VP5 is a protein from the Microviridae, a family of small bacteriophages with single-stranded DNA genomes. Its site for this three-helix, 89-residue minibinder comprised two helical stretches, neighboring strands and the C-terminal tail.

The target sequence, possibly a single domain of VP5, was: MMLGVYSVKDTAVNAFLTPFFARTDAEAVRSFSDACMDTKHQFAMHARDYELYRIGTFHDVNGELDTHLGFLVSALSFQVTASVGPEQ

The starting binder was: SKEVIKEAKKLIKLAKKLAREARRKLAKGKADEDIVDLIEKFLKILIKKIKKYLKYYKEGKISEKTFRRKIEMFKEIRKSFGRLLEANQ

The predicted pose of the binder on its target:
């Protein structure tokens, strides 16, 4: 079985947060989008600072980890649901 | 004034085009359905927001400075979804 390895980059400090596994990019993006839409979560509060990356693949049959850094989506993308007001 | 209105209308067209591109890639088996559904959902929301801010600007309810700031943010959002589509398996 192959698992994707993902991490959120905090661009304000130029560092990647603790990585996590997902079966697909879609699963990772969904989890990330949920955090970005939780208004009390740091990804929502500072959406311009957080970006989701795929950073590798883990192969559980032999324990190998392949690395590949690829941008997926910015937390800002999920801010379209913010309230609409004249000067908001 | 008329320039930023043109930019907003162009951005609406670009967002619609990206949503159609995502569906075409899915139809060709070149994209993940869950990713395409997510992109389409948020692009539809983006288009509604652009139209709403354009209406507010035309009605004088927001300044040109505020409207330009929102349009720039919406451009960034569309670009991010474009990158997500290109990264999609």
């Amino acid at each position: 079985m192959m698992l994707g390895v993902y991490s959120v980059k905090d661009t304000a400090v130029n560092a990647f947060l603790t990585p996590f596994f997902a079966r697909t990019d879609a699963e990772a993006v969904r989890s990330f989008s949920d955090a970005c839409m939780d208004t009390k979560h740091q990804f929502a509060m500072h959406a311009r600072d957080y970006e989701l990356y795929r950073i590798g693949t883990f192969h559980d049959v032999n324990g190998e980890l392949d690395t590949h850094l690829g941008f997926l989506v910015s937390a800002l993308s999920f801010q379209v649901t913010a309230s609409v007001g004249p000067e908001q | 004034s008329k320039e930023v209105i043109k930019e907003a209308k162009k951005l609406i067209k670009l967002a619609k085009k990206l949503a159609r591109e995502a569906r075409r890639k899915l139809a060709k088996g070149k994209a993940d359905e869950d990713i395409v559904d997510l992109i389409e959902k948020f692009l539809k929301i983006l288009i509604k927001k652009i139209k709403k801010y354009l209406k507010y600007y035309k009605e004088g309810k927001i300044s040109e400075k505020t409207f330009r700031r929102k349009i720039e943010m919406f451009k960034e959002i569309r670009k991010s979804f474009g990158r997500l589509l290109e990264a999609n398996q």

The binder's second and third helices lay against VP5, covering nonpolar target residues such as Val29, Phe78 and Val80 and extending to Pro86 in the tail. All structures were predictions, and effects on binding were computed from them rather than measured. Each design was built on and compared with the baseline, the best design up to that point.

Leu84Ile, in the binder's third helix, was computed to be strongly unfavorable. Leucine had rested against target Val29, Leu72 and Val73, whereas the isoleucine design could not be placed reliably on VP5. Isoleucine branches right next to the backbone, a shape that may have fitted this patch poorly.

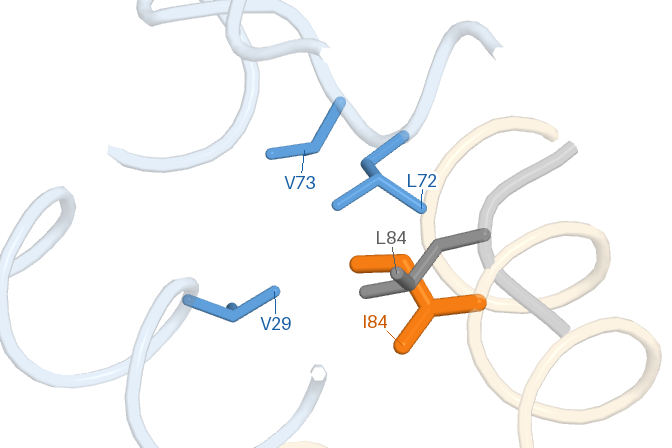
Leu84Ile beside target Val29, Leu72 and Val73, with the old side chain in gray, the new one in orange and target residues in blue. Throughout, dashed lines are the polar contacts of just the one model drawn; a bond that most other predictions lack is treated as absent in the text.

At the same position, Leu84Met was computed to be favorable and became the baseline. Methionine kept target Val29 and Val73 but let go of Leu72. Elsewhere, binder Asp34 reached target Ala26, and binder Ser80 replaced Met73, Glu76 and Ile77 against target Leu76. A flexible, unbranched side chain may have let the helices settle differently.

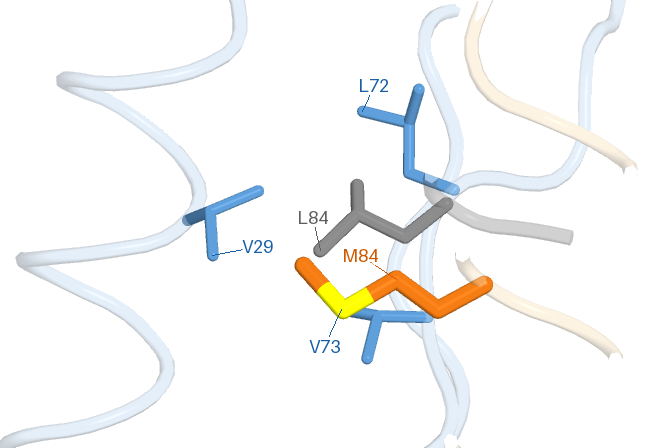
Leu84Met with target Val29, Leu72 and Val73.

Tyr56Phe and Ser80Asn together were computed to be very unfavorable. Either ring at binder position 56 lay against target Pro86. Serine had touched target Leu76 and hydrogen-bonded to the side chain and backbone of Ser77, while asparagine only leaned on Ser74. The lost bonds were a plausible cause, though this design alone could not separate the mutations.

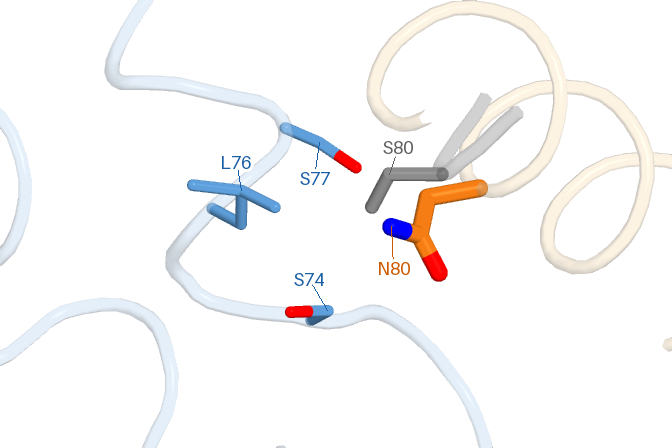
Ser80Asn with target Ser74, Leu76 and Ser77.

Pairing Tyr53Trp with Phe81Met gave an unfavorable prediction. The tyrosine, in the second helix, had hydrogen-bonded to the backbone of target Gly85, but tryptophan found no lasting partner. Methionine preserved the phenylalanine's contact with target Ser77, while binder Met84 lost target Val29. Either mutation could have been responsible.

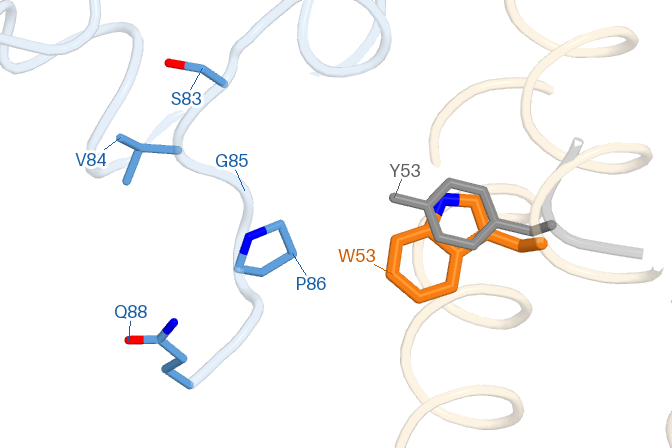
Tyr53Trp near target Ser83, Val84, Gly85, Pro86 and Gln88.

Two loop mutations, Asp32Met and Lys61Ile, were computed to be unfavorable together. Binder position 32 had no consistent hold on VP5 with either residue. Isoleucine sat against target Pro86, which lysine had only grazed, while binder Ser80 lost target Leu76. These contacts did not clearly explain the result; nonpolar residues may simply have suited these loops poorly.

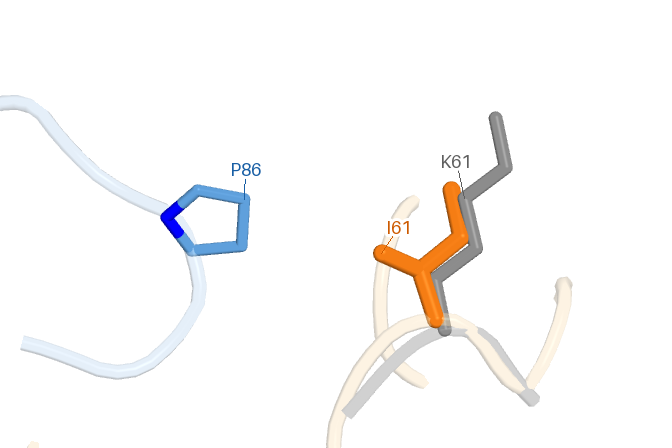
Lys61Ile beside target Pro86.

On its own, Tyr56Phe was computed to be neutral. Phenylalanine covered target Pro86 as tyrosine had, so the hydroxyl appeared dispensable. This pointed to Ser80Asn as the main problem in the earlier pair. The baseline kept its tyrosine.

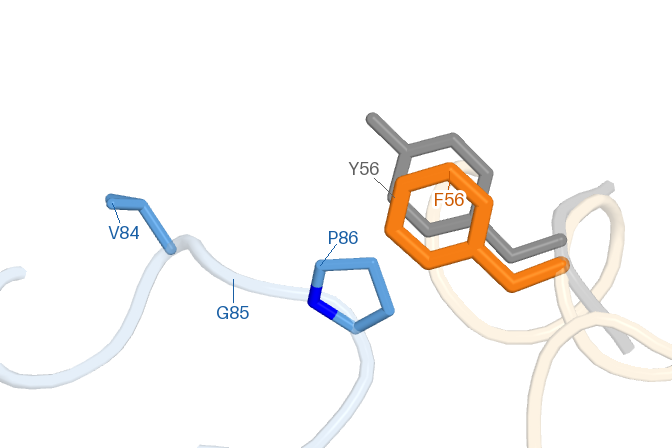
Tyr56Phe with target Val84, Gly85 and Pro86.

The design carrying Ile35Leu and Lys70Glu was computed to be unfavorable. Leucine, early in the second helix, retained target Ala26 and Val29 and added Asp25. In the third helix, lysine had brushed target Ser83, and glutamate brushed Ser83 and Val84. A negative charge near the acidic end of VP5 might have been costly, but the contacts established no cause.

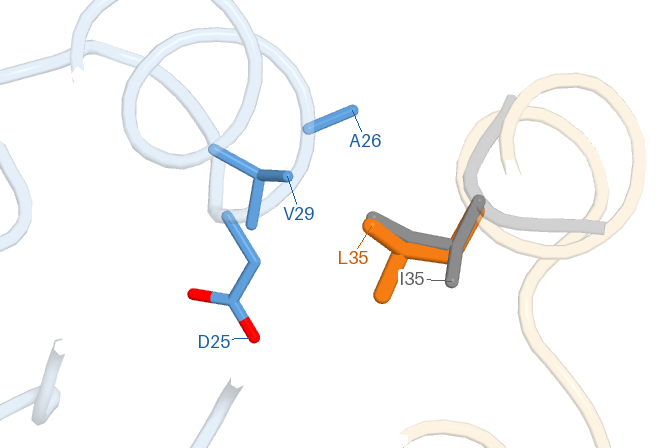
Ile35Leu with target Asp25, Ala26 and Val29.

For Asp32Asn with Glu76Lys, the computed effect was unfavorable. Asparagine made only a glancing contact with target Ala26, where aspartate had no regular partner. Binder Glu76 had formed a salt bridge with target Arg48, and lysine put a positive charge beside that arginine instead. Repulsion was the likelier explanation, although neither mutation was tested alone.

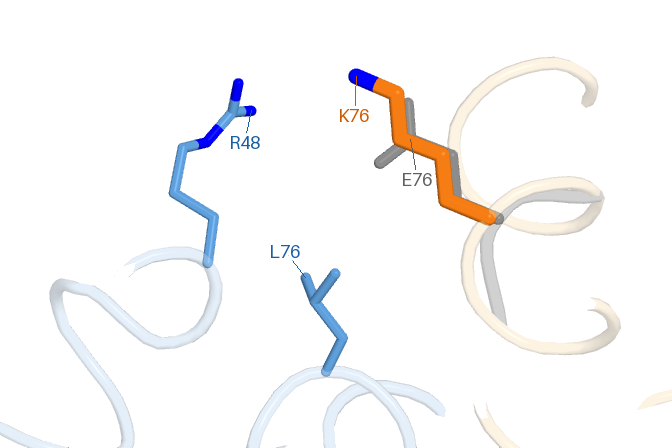
Glu76Lys with target Arg48 and Leu76.

Leu38Tyr plus Leu46Tyr, both in the second helix, was computed to be highly unfavorable. Binder Tyr38 kept the leucine's contacts with target Val29 and Phe78 and added a hydrogen bond to Ser33, while binder Tyr46 stayed on target Val80. The added contacts did not account for the decline. One or both large polar rings may have been hard to accommodate on this nonpolar surface.

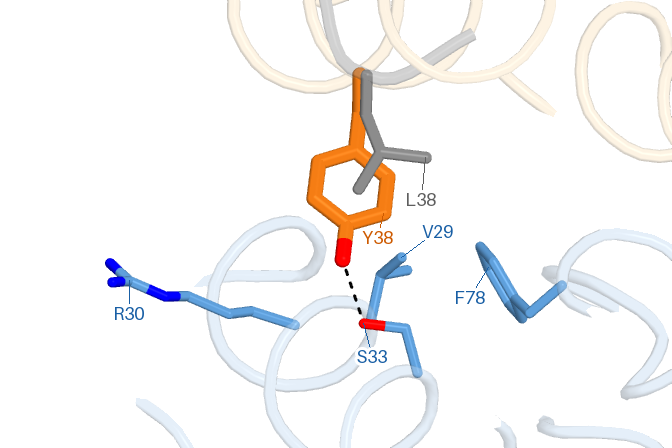
Leu38Tyr among target Val29, Arg30, Ser33 and Phe78.

Leu38Ile combined with Lys52Gln was computed to be favorable, and both entered the baseline. Isoleucine held target Val29 but gave up Phe78, and nearby binder Ile35 gained target Asp25. Glutamine lost the lysine's faint contact with target Gly85. A better seating of the second helix was possible, but neither mutation could be credited individually.

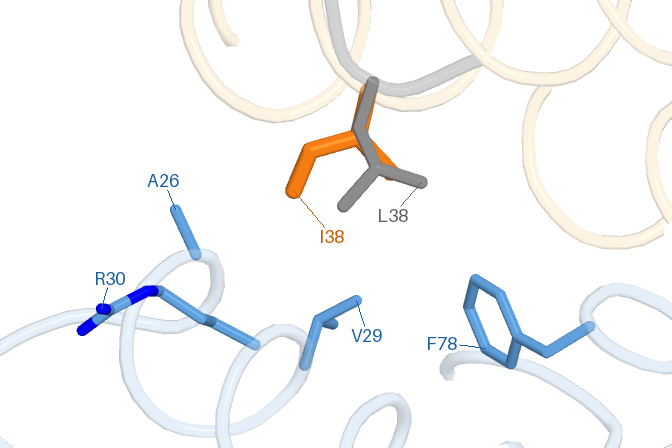
Leu38Ile among target Ala26, Val29, Arg30 and Phe78.

Arg83Ile, in the third helix, had a strongly unfavorable computed effect. Arginine had both lain against target Phe71 and formed a salt bridge with Glu51; isoleucine kept only the Phe71 contact. Binder Ser80 also lost target Leu76 and its hydrogen bond to the Ser77 backbone. The position seemed to need arginine's reach and charge as well as its nonpolar stem.

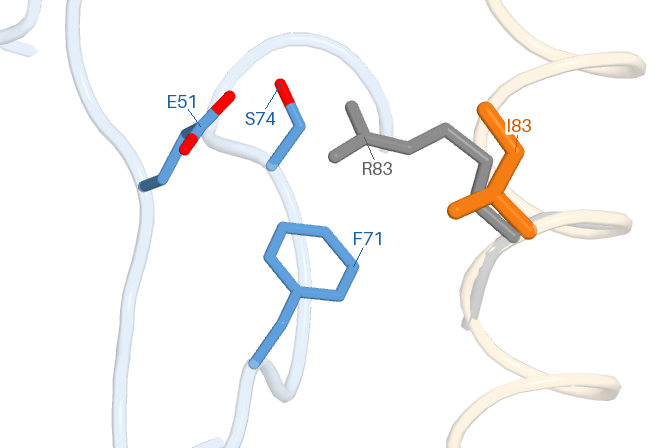
Arg83Ile with target Glu51, Phe71 and Ser74.

Ile35Met made essentially no computed difference, and the baseline stood. Both side chains touched target Asp25, Ala26 and Val29, suggesting that either nonpolar shape could cover this patch.

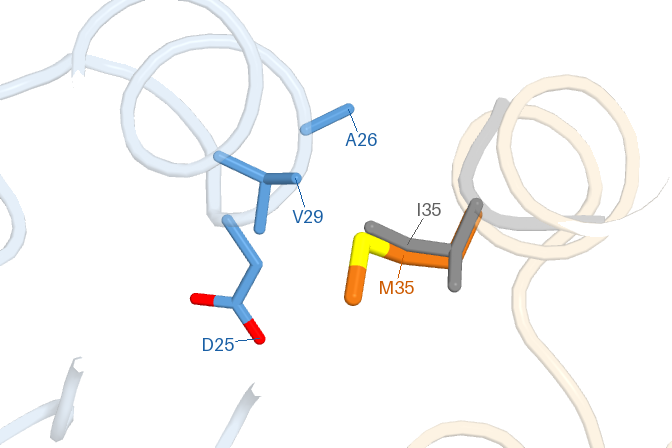
Ile35Met with target Asp25, Ala26 and Val29.

The conservative mutation Arg69Lys was computed to be neutral and was not kept. Arginine, in the third helix, had only skimmed target Glu87 and Gln88, and lysine made no persistent contact. There was apparently little to lose at this edge of the interface.

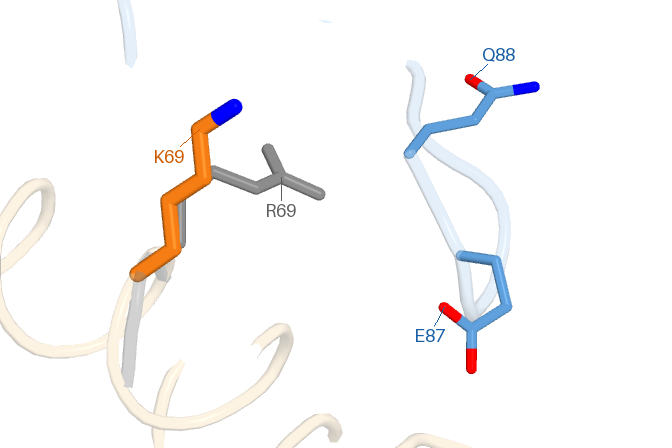
Arg69Lys near target Glu87 and Gln88.

Ile35Met together with Met73Phe was computed to be favorable, and both were carried forward. Binder position 35 again kept its partners. In the third helix, Met73 had hardly reached target Ser83, whereas phenylalanine settled against Gln79. Binder Lys49 and Phe74 gained target Ser83 and binder Lys70 gained target Gln88, although binder Ser80 lost target Leu76 and its bond to the Ser77 backbone. Since Ile35Met alone had been neutral, the gain probably came from Met73Phe, whose rigid ring may have helped seat the target's tail.

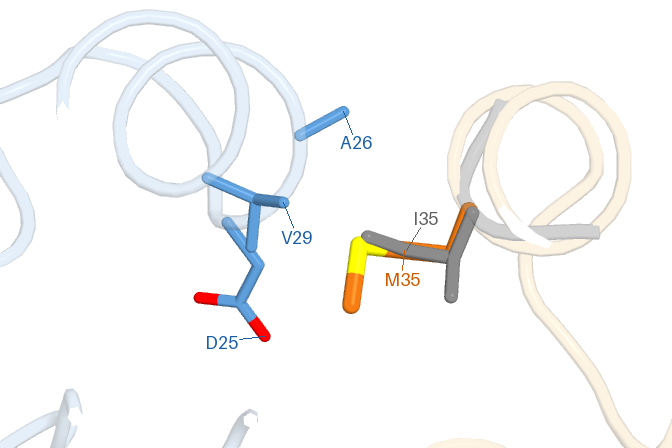
Ile35Met beside target Asp25, Ala26 and Val29.

Introducing Phe42Glu and Tyr53Phe into the second helix was computed to be severely unfavorable. Binder Phe42 had contacted target Met37 and Phe78; glutamate kept only Phe78 and brought a charge to a nonpolar patch. Binder Tyr53 had touched target Ser83 and Pro86 and hydrogen-bonded to the backbone of Gly85 and Gln88, none of which phenylalanine maintained. Binder Lys49, Lys70 and Phe74 lost contacts with target Ser83 too. Both mutations plausibly hurt, in unknown proportions.

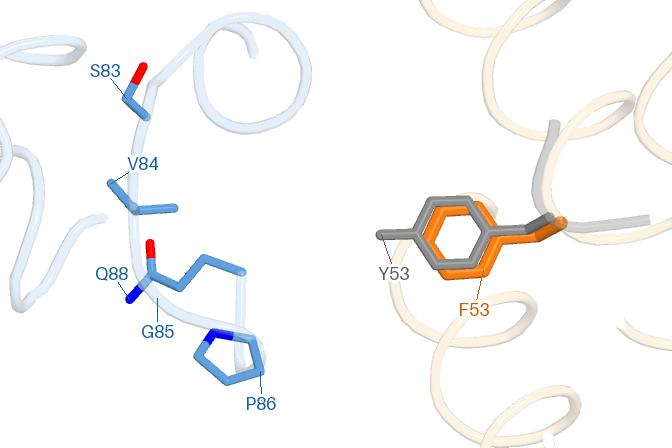
Tyr53Phe near target Ser83, Val84, Gly85, Pro86 and Gln88.

Met35Arg was computed to be unfavorable. Arginine formed a salt bridge with target Asp25 but gave up methionine's packing against Asp25, Ala26 and Val29, and binder Ile38 lost target Ala26. The ion pair apparently did not make up for the lost nonpolar cover.

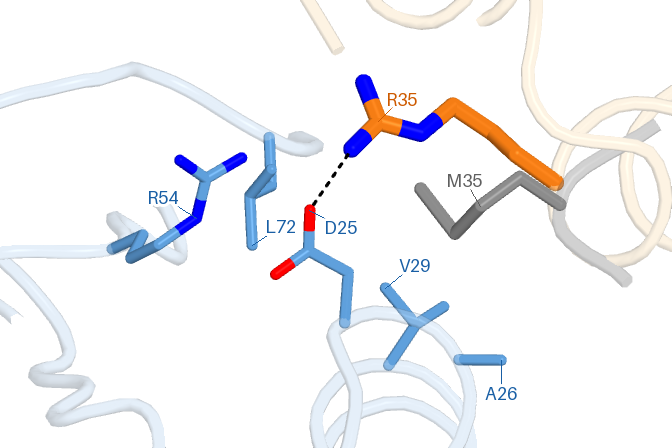
Met35Arg with target Asp25, Ala26, Val29, Arg54 and Leu72.

The best design overall carried Ile35Met, Leu38Ile, Lys52Gln, Met73Phe and Leu84Met. It was computed to be far more favorable than the starting binder, and its interface was predicted with confidence.

Its sequence was: SKEVIKEAKKLIKLAKKLAREARRKLAKGKADEDMVDIIEKFLKILIKKIKQYLKYYKEGKISEKTFRRKIEFFKEIRKSFGRMLEANQ

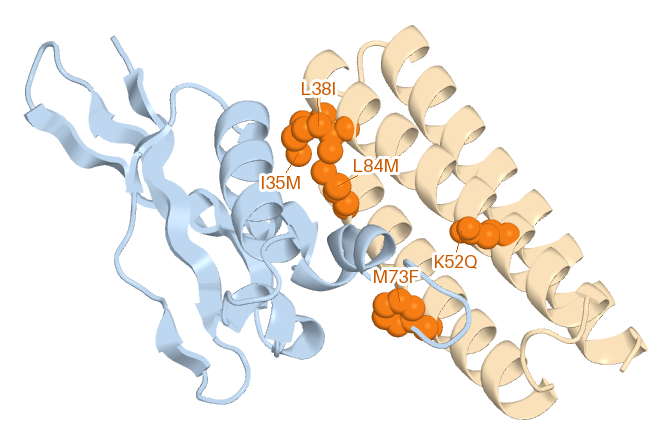
The whole final complex, with VP5 in pale blue, the binder in pale orange and side chains that differ from the start as orange spheres.

Taken together, the predictions favored nonpolar side chains of moderate size around target Val29: methionine or isoleucine at binder position 35, isoleucine at 38 (tested only alongside Lys52Gln) and methionine at 84. Binder Phe42 covered target Met37 and Phe78, while binder Ile45, Leu46 and Ile77 surrounded target Val80. Aromatic rings suited binder position 73, against target Gln79, and position 56, against target Pro86.

The favored polar partners were binder Arg83 for target Glu51 and, on evidence from paired mutations, binder Glu76 for target Arg48, a small serine at binder position 80 for target Ser77, and binder Tyr53 for the backbone of the target's tail. The predictions argued against isoleucine at binder positions 83 and 84, arginine at 35 and, probably, asparagine at 80. Less certainly, they disfavored a negative charge at 42, a positive charge at 76, tyrosines at 38 and 46 together, and rings lacking the hydroxyl at 53.